Side-chain swaps in a nanobody against a Nocardia TetR family regulator

The target is a TetR family transcriptional regulator from Nocardia, possibly a single domain of it.

Target sequence: MTGTETLSTELTAAERRAALRRLVVIFGLMNKMIELSAAGAPRQLAEHAAAARDLVGELVTDIARLP

Starting nanobody, numbered sequentially along the chain: EVQLVESGGGLVQAGDSLRLSCTASGRTSSIKSVAWFRQAPGKEREFVSVILWRLGSPDYADSVRGRFSISADSAKNTVYLQMNSLKPEDTAVYYCAVSPRYLFLKPFRPESYDHWGQGTQVTVSS

Predicted complex (target, then binder):
Amino acid sequence: MTGTETLSTELTAAERRAALRRLVVIFGLMNKMIELSAAGAPRQLAEHAAAARDLVGELVTDIARLP
Amino acid sequence: EVQLVESGGGLVQAGDSLRLSCTASGRTSSIKSVAWFRQAPGKEREFVSVILWRLGSPDYADSVRGRFSISADSAKNTVYLQMNSLKPEDTAVYYCAVSPRYLFLKPFRPESYDHWGQGTQVTVSS
């Protein structure tokens, strides 16, 4: 890189790819919530839902801070 | 508050492997993201790898992808960096860093991390 790297709030291509991978994590948590609901495991269900909510909340916050 | 101690660094030859450890103590229940950064003399800190503490989902800088592997043992409050096929270019001080956030969009940036270890030196000779 000849000094063209981003120094601002804009996302690099690698950062955009990382965000997509984290969306896959959210999807996985939701699938697990379906399994836990069917299994009658309410504490584990709540833990997975809280993690998914936190991931989504951070995404919303980060998107809201984009220029 | 949170304290991080890196270990496992050393002097090795090109092609060798090393495993770094980062052990967290203090208020570790708030940790959500753990990353490794490295800094060679005269250079800025460079992202190496990141993992979501309890959720997994490892990610890597392109320069180490396929050679390095990050993992976590939350029961031991420890994160590992397995470094295989080491090259002289991997010579640096390696730091672990943690954040109480999942860092959805900016996990590769040093300023996203709140607490840092002291570093462990890795030297790879040819």

All structures and binding outcomes here are computed predictions, not measurements.

1. The first mutant combines S57D in CDR2 with F104Y and F108V in CDR3. On the target, S57 grazes V25, F104 rests against A19, R22, L23, I26, L55 and L59, and F108 covers A14, E15 and A18. The mutant ranks worse than the starting design, which remains the current lead. The model cannot place it reliably, but tyrosine's hydroxyl may suit the largely nonpolar patch poorly, and valine may be too short to replace F108.

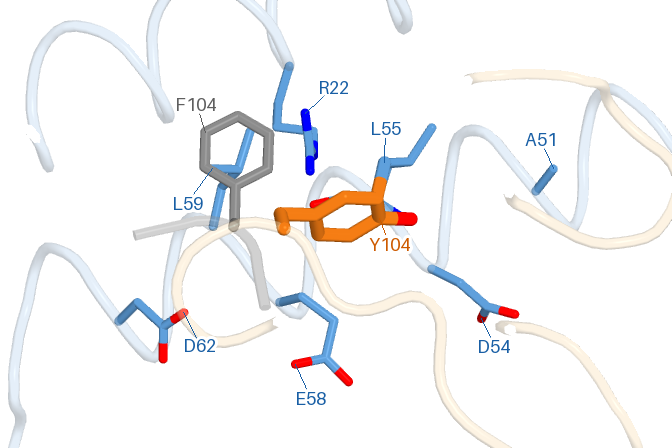
F104Y with target R22, L55, E58 and L59, showing the old side chain in gray, the new in orange and target residues in blue. Here and below, any dashes link polar atoms that lie close in one sampled model; only those that persist from model to model count as bonds in the text.

2. Next come V50M, at a CDR2 position that brushes target R22, and F104M, on the patch around target I26, L55 and L59. The pair ranks far better and becomes the current lead. M50 still only brushes R22, while M104 packs against target R22, L55, E58 and L59 and makes a backbone hydrogen bond to D62. Binder D59 and R101 gain salt bridges to target R22 and E58, respectively. Flexible methionine may let CDR3 settle more snugly, though neither swap is tested alone.

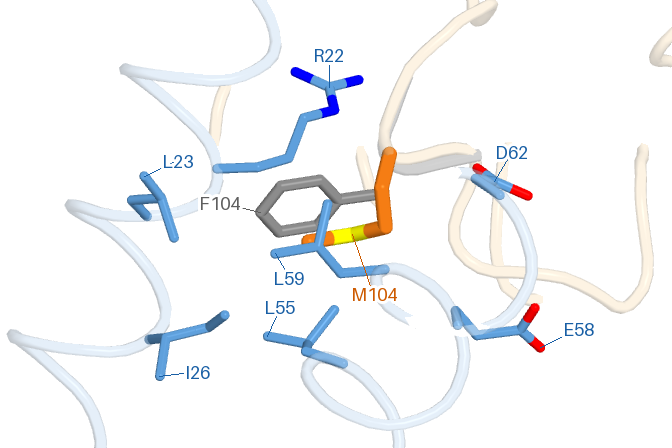
F104M with target R22, I26, L55, L59 and D62.

3. S57G alters a light contact with target R22 and V25. In CDR3, R101K replaces an arginine paired with target E58 and D62, and R109Q one that pairs with target E15 and hydrogen-bonds to the backbone of S8 and E10. Together they are predicted to be harmful and are dropped. G57 only grazes V25, K101 loses the salt bridges yet stays near the target's positive R65, and Q109 holds no steady contact. Losing the anchor at 109 is a plausible cause.

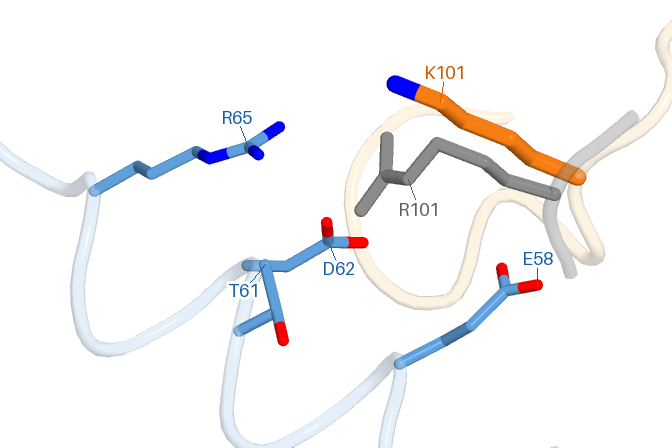
R101K with target E58, D62 and R65.

4. M50E, L103R and P107E put charges at binder positions that all meet target R22: M50 lightly, L103 through a backbone hydrogen bond and P107 by packing. This mutant ranks far worse, so the current lead stands. No dependable complex emerges. An arginine near R22 could be repelled, and removing proline could loosen CDR3.

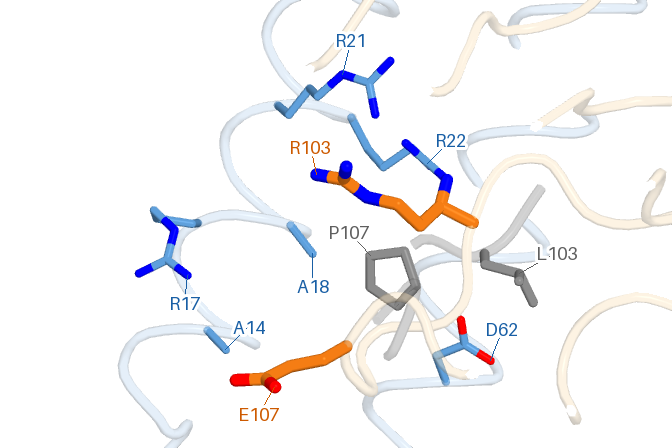
L103R and P107E with target A18, R21, R22 and D62.

5. L105R replaces a CDR3 leucine nestled among target L11, L59, I63 and L66, its backbone bonded to D62, while P107I replaces the proline against target R22. The prediction is very harmful, and both are discarded. The binding mode is uncertain, but burying a charge among these nonpolar side chains is probably costly.

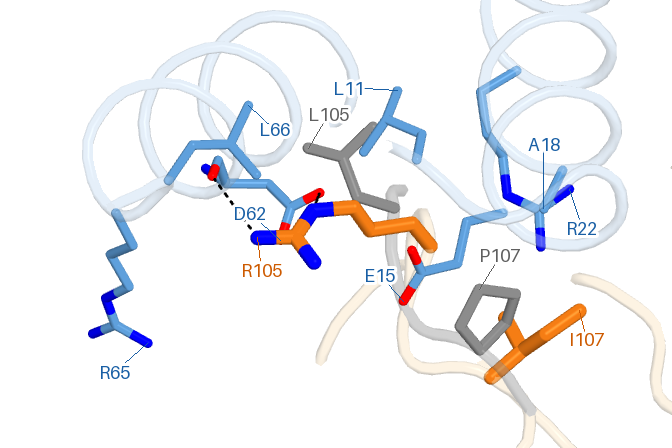
L105R and P107I with target L11, R22, D62 and L66.

6. M50V restores the original valine near target R22, K106G removes a CDR3 side chain lying on target L11, and F108L shrinks the one over target A14, E15 and A18. The mutant ranks better and takes over as the current lead. V50 still brushes R22, G106 skims target L7 and D62, and L108 keeps A14 and E15. In CDR2, L52, S57 and D59 now pack on target R22, V25 and R21, respectively, although D59 loses its salt bridge to R22. Glycine may ease the loop's turn while leucine preserves enough nonpolar cover.

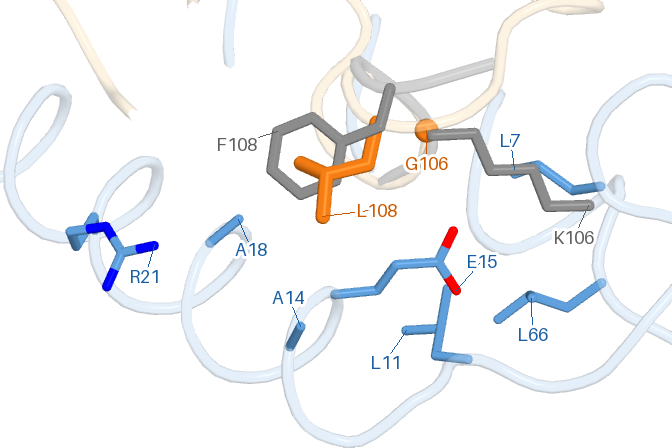
F108L and K106G with target L7, L11, A14, E15 and A18.

7. D59N neutralizes the CDR2 partner of target R21. Y102Q replaces a CDR3 tyrosine that lies on target D54, L55 and E58 and bonds to R22 through the backbone. The result ranks far worse and is set aside. N59 touches target A18 in place of R21, and Q102 keeps L55 and E58 but loses D54 and the R22 bond. Losing the salt bridge and the backbone bond together likely explains the drop.

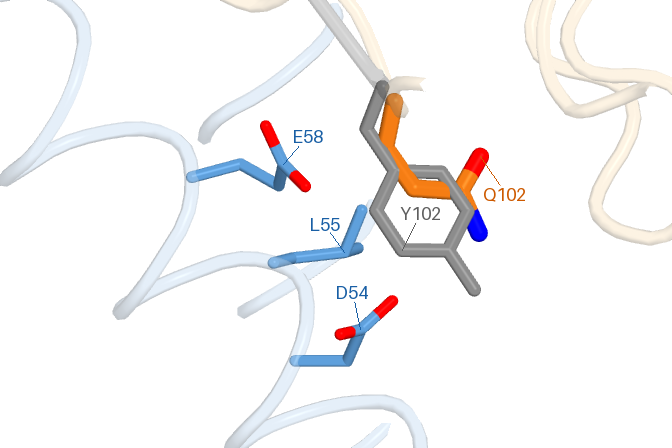
Y102Q with target D54, L55 and E58.

8. L52E changes a CDR2 leucine resting on target R22. R109Y changes the arginine that now packs on target L7, hydrogen-bonds to T9 and E10, and pairs with E15. These swaps are predicted to be very harmful, and neither is kept. The model finds no convincing placement, but tyrosine lacks the charge and multiple hydrogen-bond donors that seem to hold this target loop.

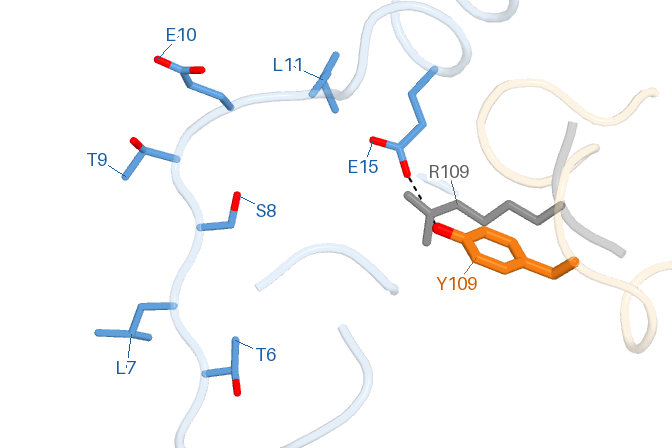
R109Y with target L7, T9, E10 and E15.

9. R101H and R109H put histidine in place of the arginines paired with target D62 and E15, respectively. The mutant ranks far worse, leaving the current lead in place. H101 only grazes target E58 and H109 only grazes E15, with the bonds to T9 and E10 gone. Short and mostly neutral, histidine probably cannot reproduce the network at 109.

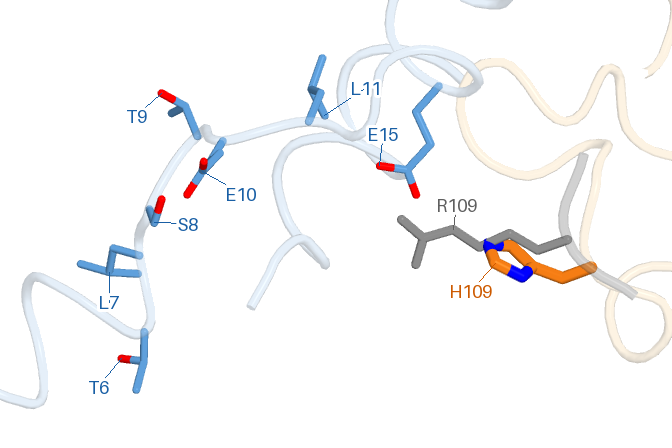
R109H with target L7, T9, E10 and E15.

10. L103G strips the side chain from a residue whose backbone bonds to target R22, and G106A adds a methyl group near target L7 and D62. The pair ranks worse and is not carried forward. G103 bonds to target E58 instead, and A106 skims L7 and L11. Binder L52 leaves target R22 and binder L55 moves from target L55 to L29, suggesting that altered CDR3 flexibility shifts the whole nanobody.

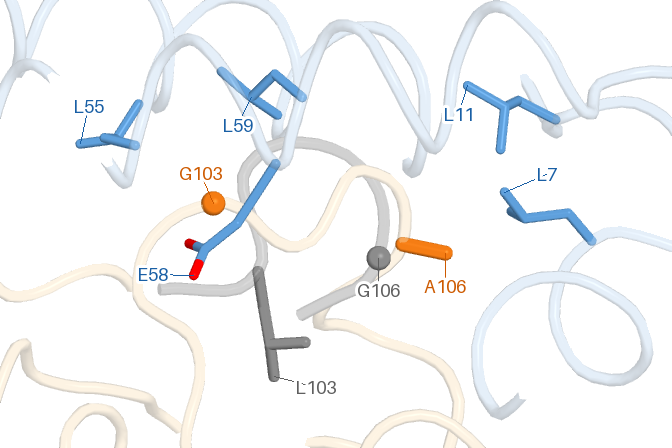
L103G and G106A with target L7, L11 and E58, the old binder overlaid on the mutant's pose.

11. M104K replaces the methionine set among target R22, I26, L55, E58 and L59, and S112Q lengthens a CDR3 serine that brushes target T6. The combination is predicted to be very harmful and is dropped. Its pose is unresolved. Lysine is as flexible as methionine, but would probably bring a charge into nonpolar surroundings near R22.

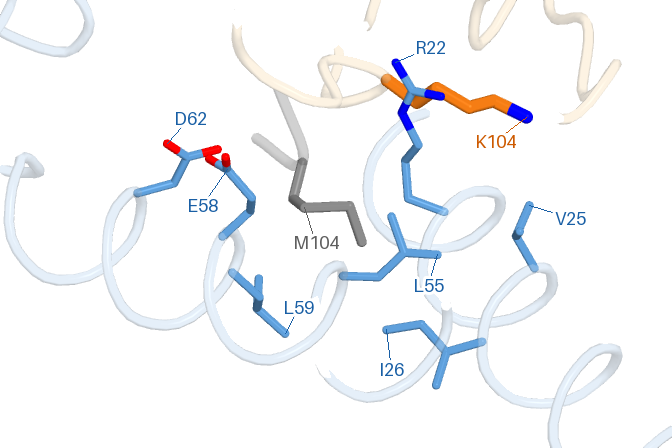
M104K with target R22, I26, L55 and L59, the mutant overlaid on the earlier design's pose.

12. Y102R and L103F alter neighbors whose backbones both bond to target R22, with Y102 also covering D54, L55 and E58. This mutant ranks far worse, and the current lead is unchanged. Arginine might seem a match for those acidic residues, yet no reliable complex forms in the model. Either new side chain could disturb the backbone bonds.

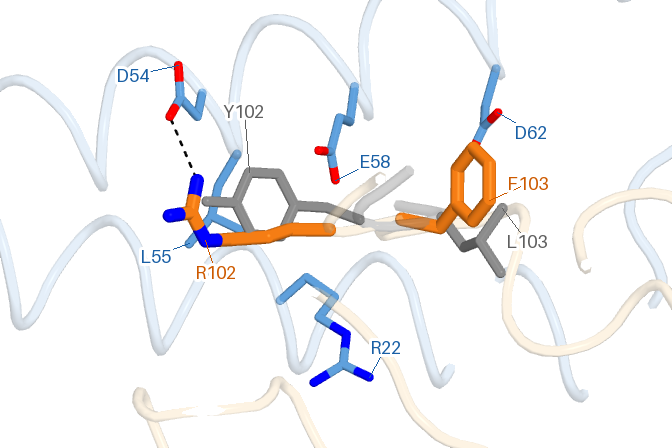
Y102R and L103F with target R22, D54, L55 and E58.

13. Y102E places an acid where tyrosine meets target D54 and E58, and M104F returns the original ring to the patch around target I26 and L59. The two are predicted to be very harmful and are discarded. With no trustworthy pose, the reasons are tentative: glutamate may be repelled, and phenylalanine may undo methionine's fit.

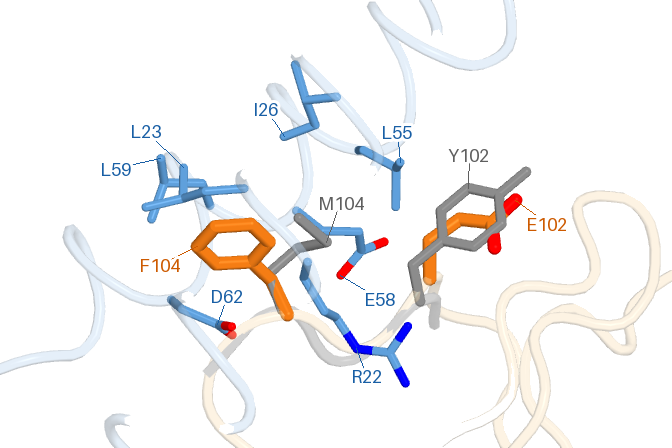
M104F and Y102E with target R22, I26, L55, E58 and L59.

14. Y102Q, L105R and P107I are tried together, at positions that touch target D54, L55 and E58, the cluster around L11 and I63, and R22, respectively. The mutant ranks far worse and is set aside. It cannot be docked with confidence, echoing the earlier L105R and P107I pair, and the buried arginine is again a suspect.

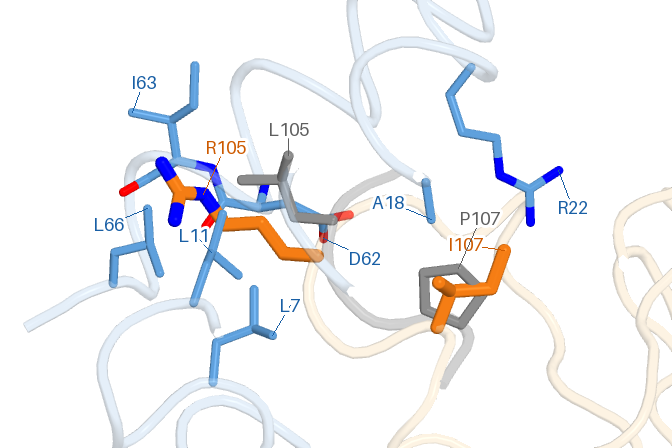
L105R and P107I with target L11, R22, I63 and L66, the mutant overlaid on the earlier design's pose.

15. M104L introduces branching against target I26, L55 and L59, G106K restores lysine near target L7 and D62, and L108G removes the side chain covering target A14 and E15. The set is predicted to be very harmful, so none is kept. No pose is dependable. Lost packing at 108 or a poorer loop shape could be responsible.

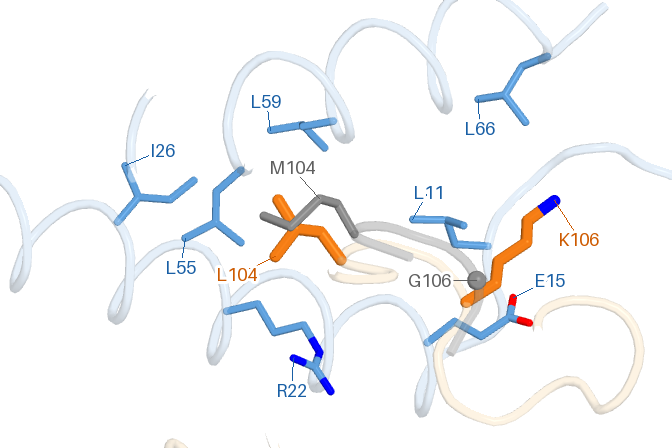
M104L and G106K with target L11, I26, L55 and L59.

16. R101Q removes an arginine that pairs with target D62 but also sits near the target's positive R65. Y102N shortens the residue on target D54, L55 and E58. The mutant ranks better and becomes the current lead. Q101 merely grazes E58, while N102 keeps the L55 contact and the R22 backbone bond, and adds backbone and side-chain hydrogen bonds to E58. Asparagine may place its amide where the longer glutamine cannot, and relief of repulsion at 101 may offset the lost salt bridge.

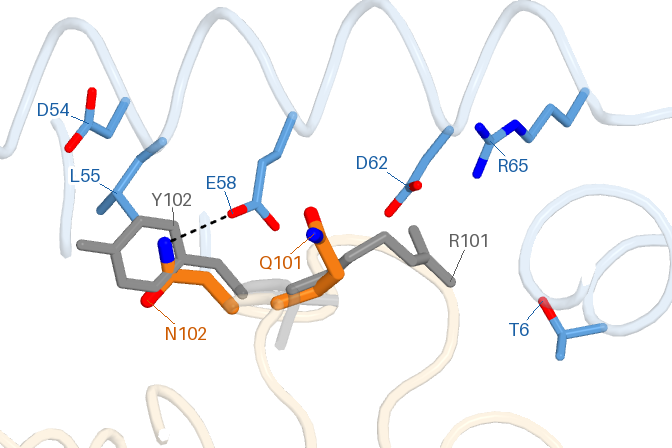
Y102N and R101Q with target D54, L55, E58, D62 and R65.

17. L52Q changes the leucine on target R22, N102W the asparagine bonded to target R22 and E58, and S112H the serine near target T6. This mutant ranks far worse and is dropped. The model cannot settle on a complex, but bulky tryptophan would likely disrupt asparagine's close hydrogen bonding.

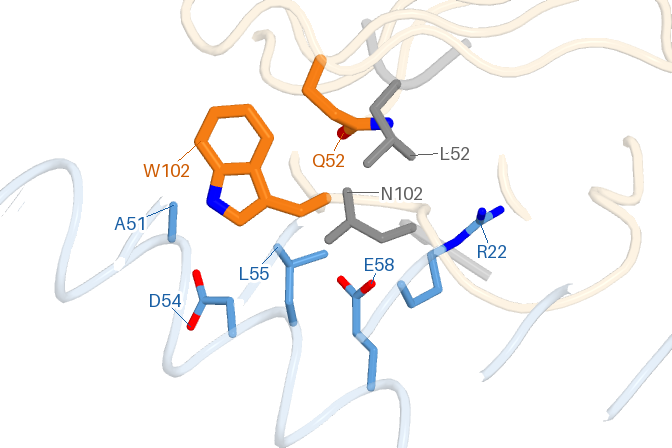
N102W and L52Q with target R22, D54, L55 and E58.

The best design overall is mutant 16, which carries R101Q, Y102N, F104M, K106G and F108L, all in CDR3. It ranks far better than the start, and its interface is predicted with confidence.

Final sequence: EVQLVESGGGLVQAGDSLRLSCTASGRTSSIKSVAWFRQAPGKEREFVSVILWRLGSPDYADSVRGRFSISADSAKNTVYLQMNSLKPEDTAVYYCAVSPQNLMLGPLRPESYDHWGQGTQVTVSS

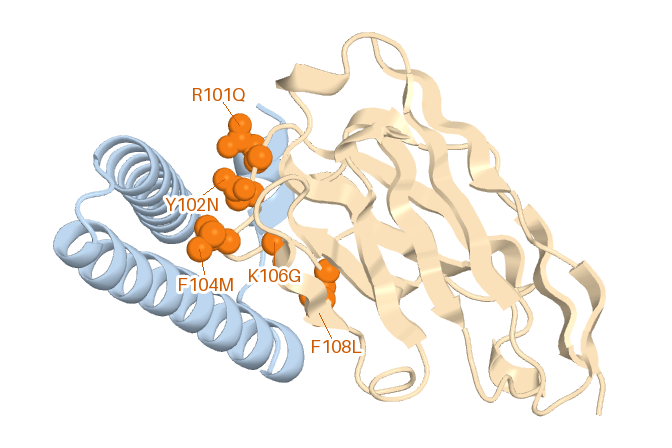
The whole final complex, with the target in pale blue, the binder in pale orange and side chains that differ from the start as orange spheres.

Because swaps came in groups, individual preferences remain inferences. The predictions favor a CDR3 whose backbone at 102 to 105 hydrogen-bonds to target R22, E58 and D62, with nonpolar side chains filling the surface alongside. That means flexible methionine at 104 against target I26, L55 and L59, leucine at 105 among target L7, L11, I63 and L66, and leucine at 108 over target A14 and E15. Leucine at 103, glycine at 106 and proline at 107 appear to support the loop's shape.

Around this core, the predictions favor a short amide at 102 for target E58, arginine at 109 for target E15 and the loop around T9, and, in CDR2, leucine at 52 on target R22 and aspartate at 59 for target R21. Position 101 can do without its charge, at least alongside N102. They argue against charges at 102 to 105, aromatic rings at 104, polar replacements for L52 and giving up R109.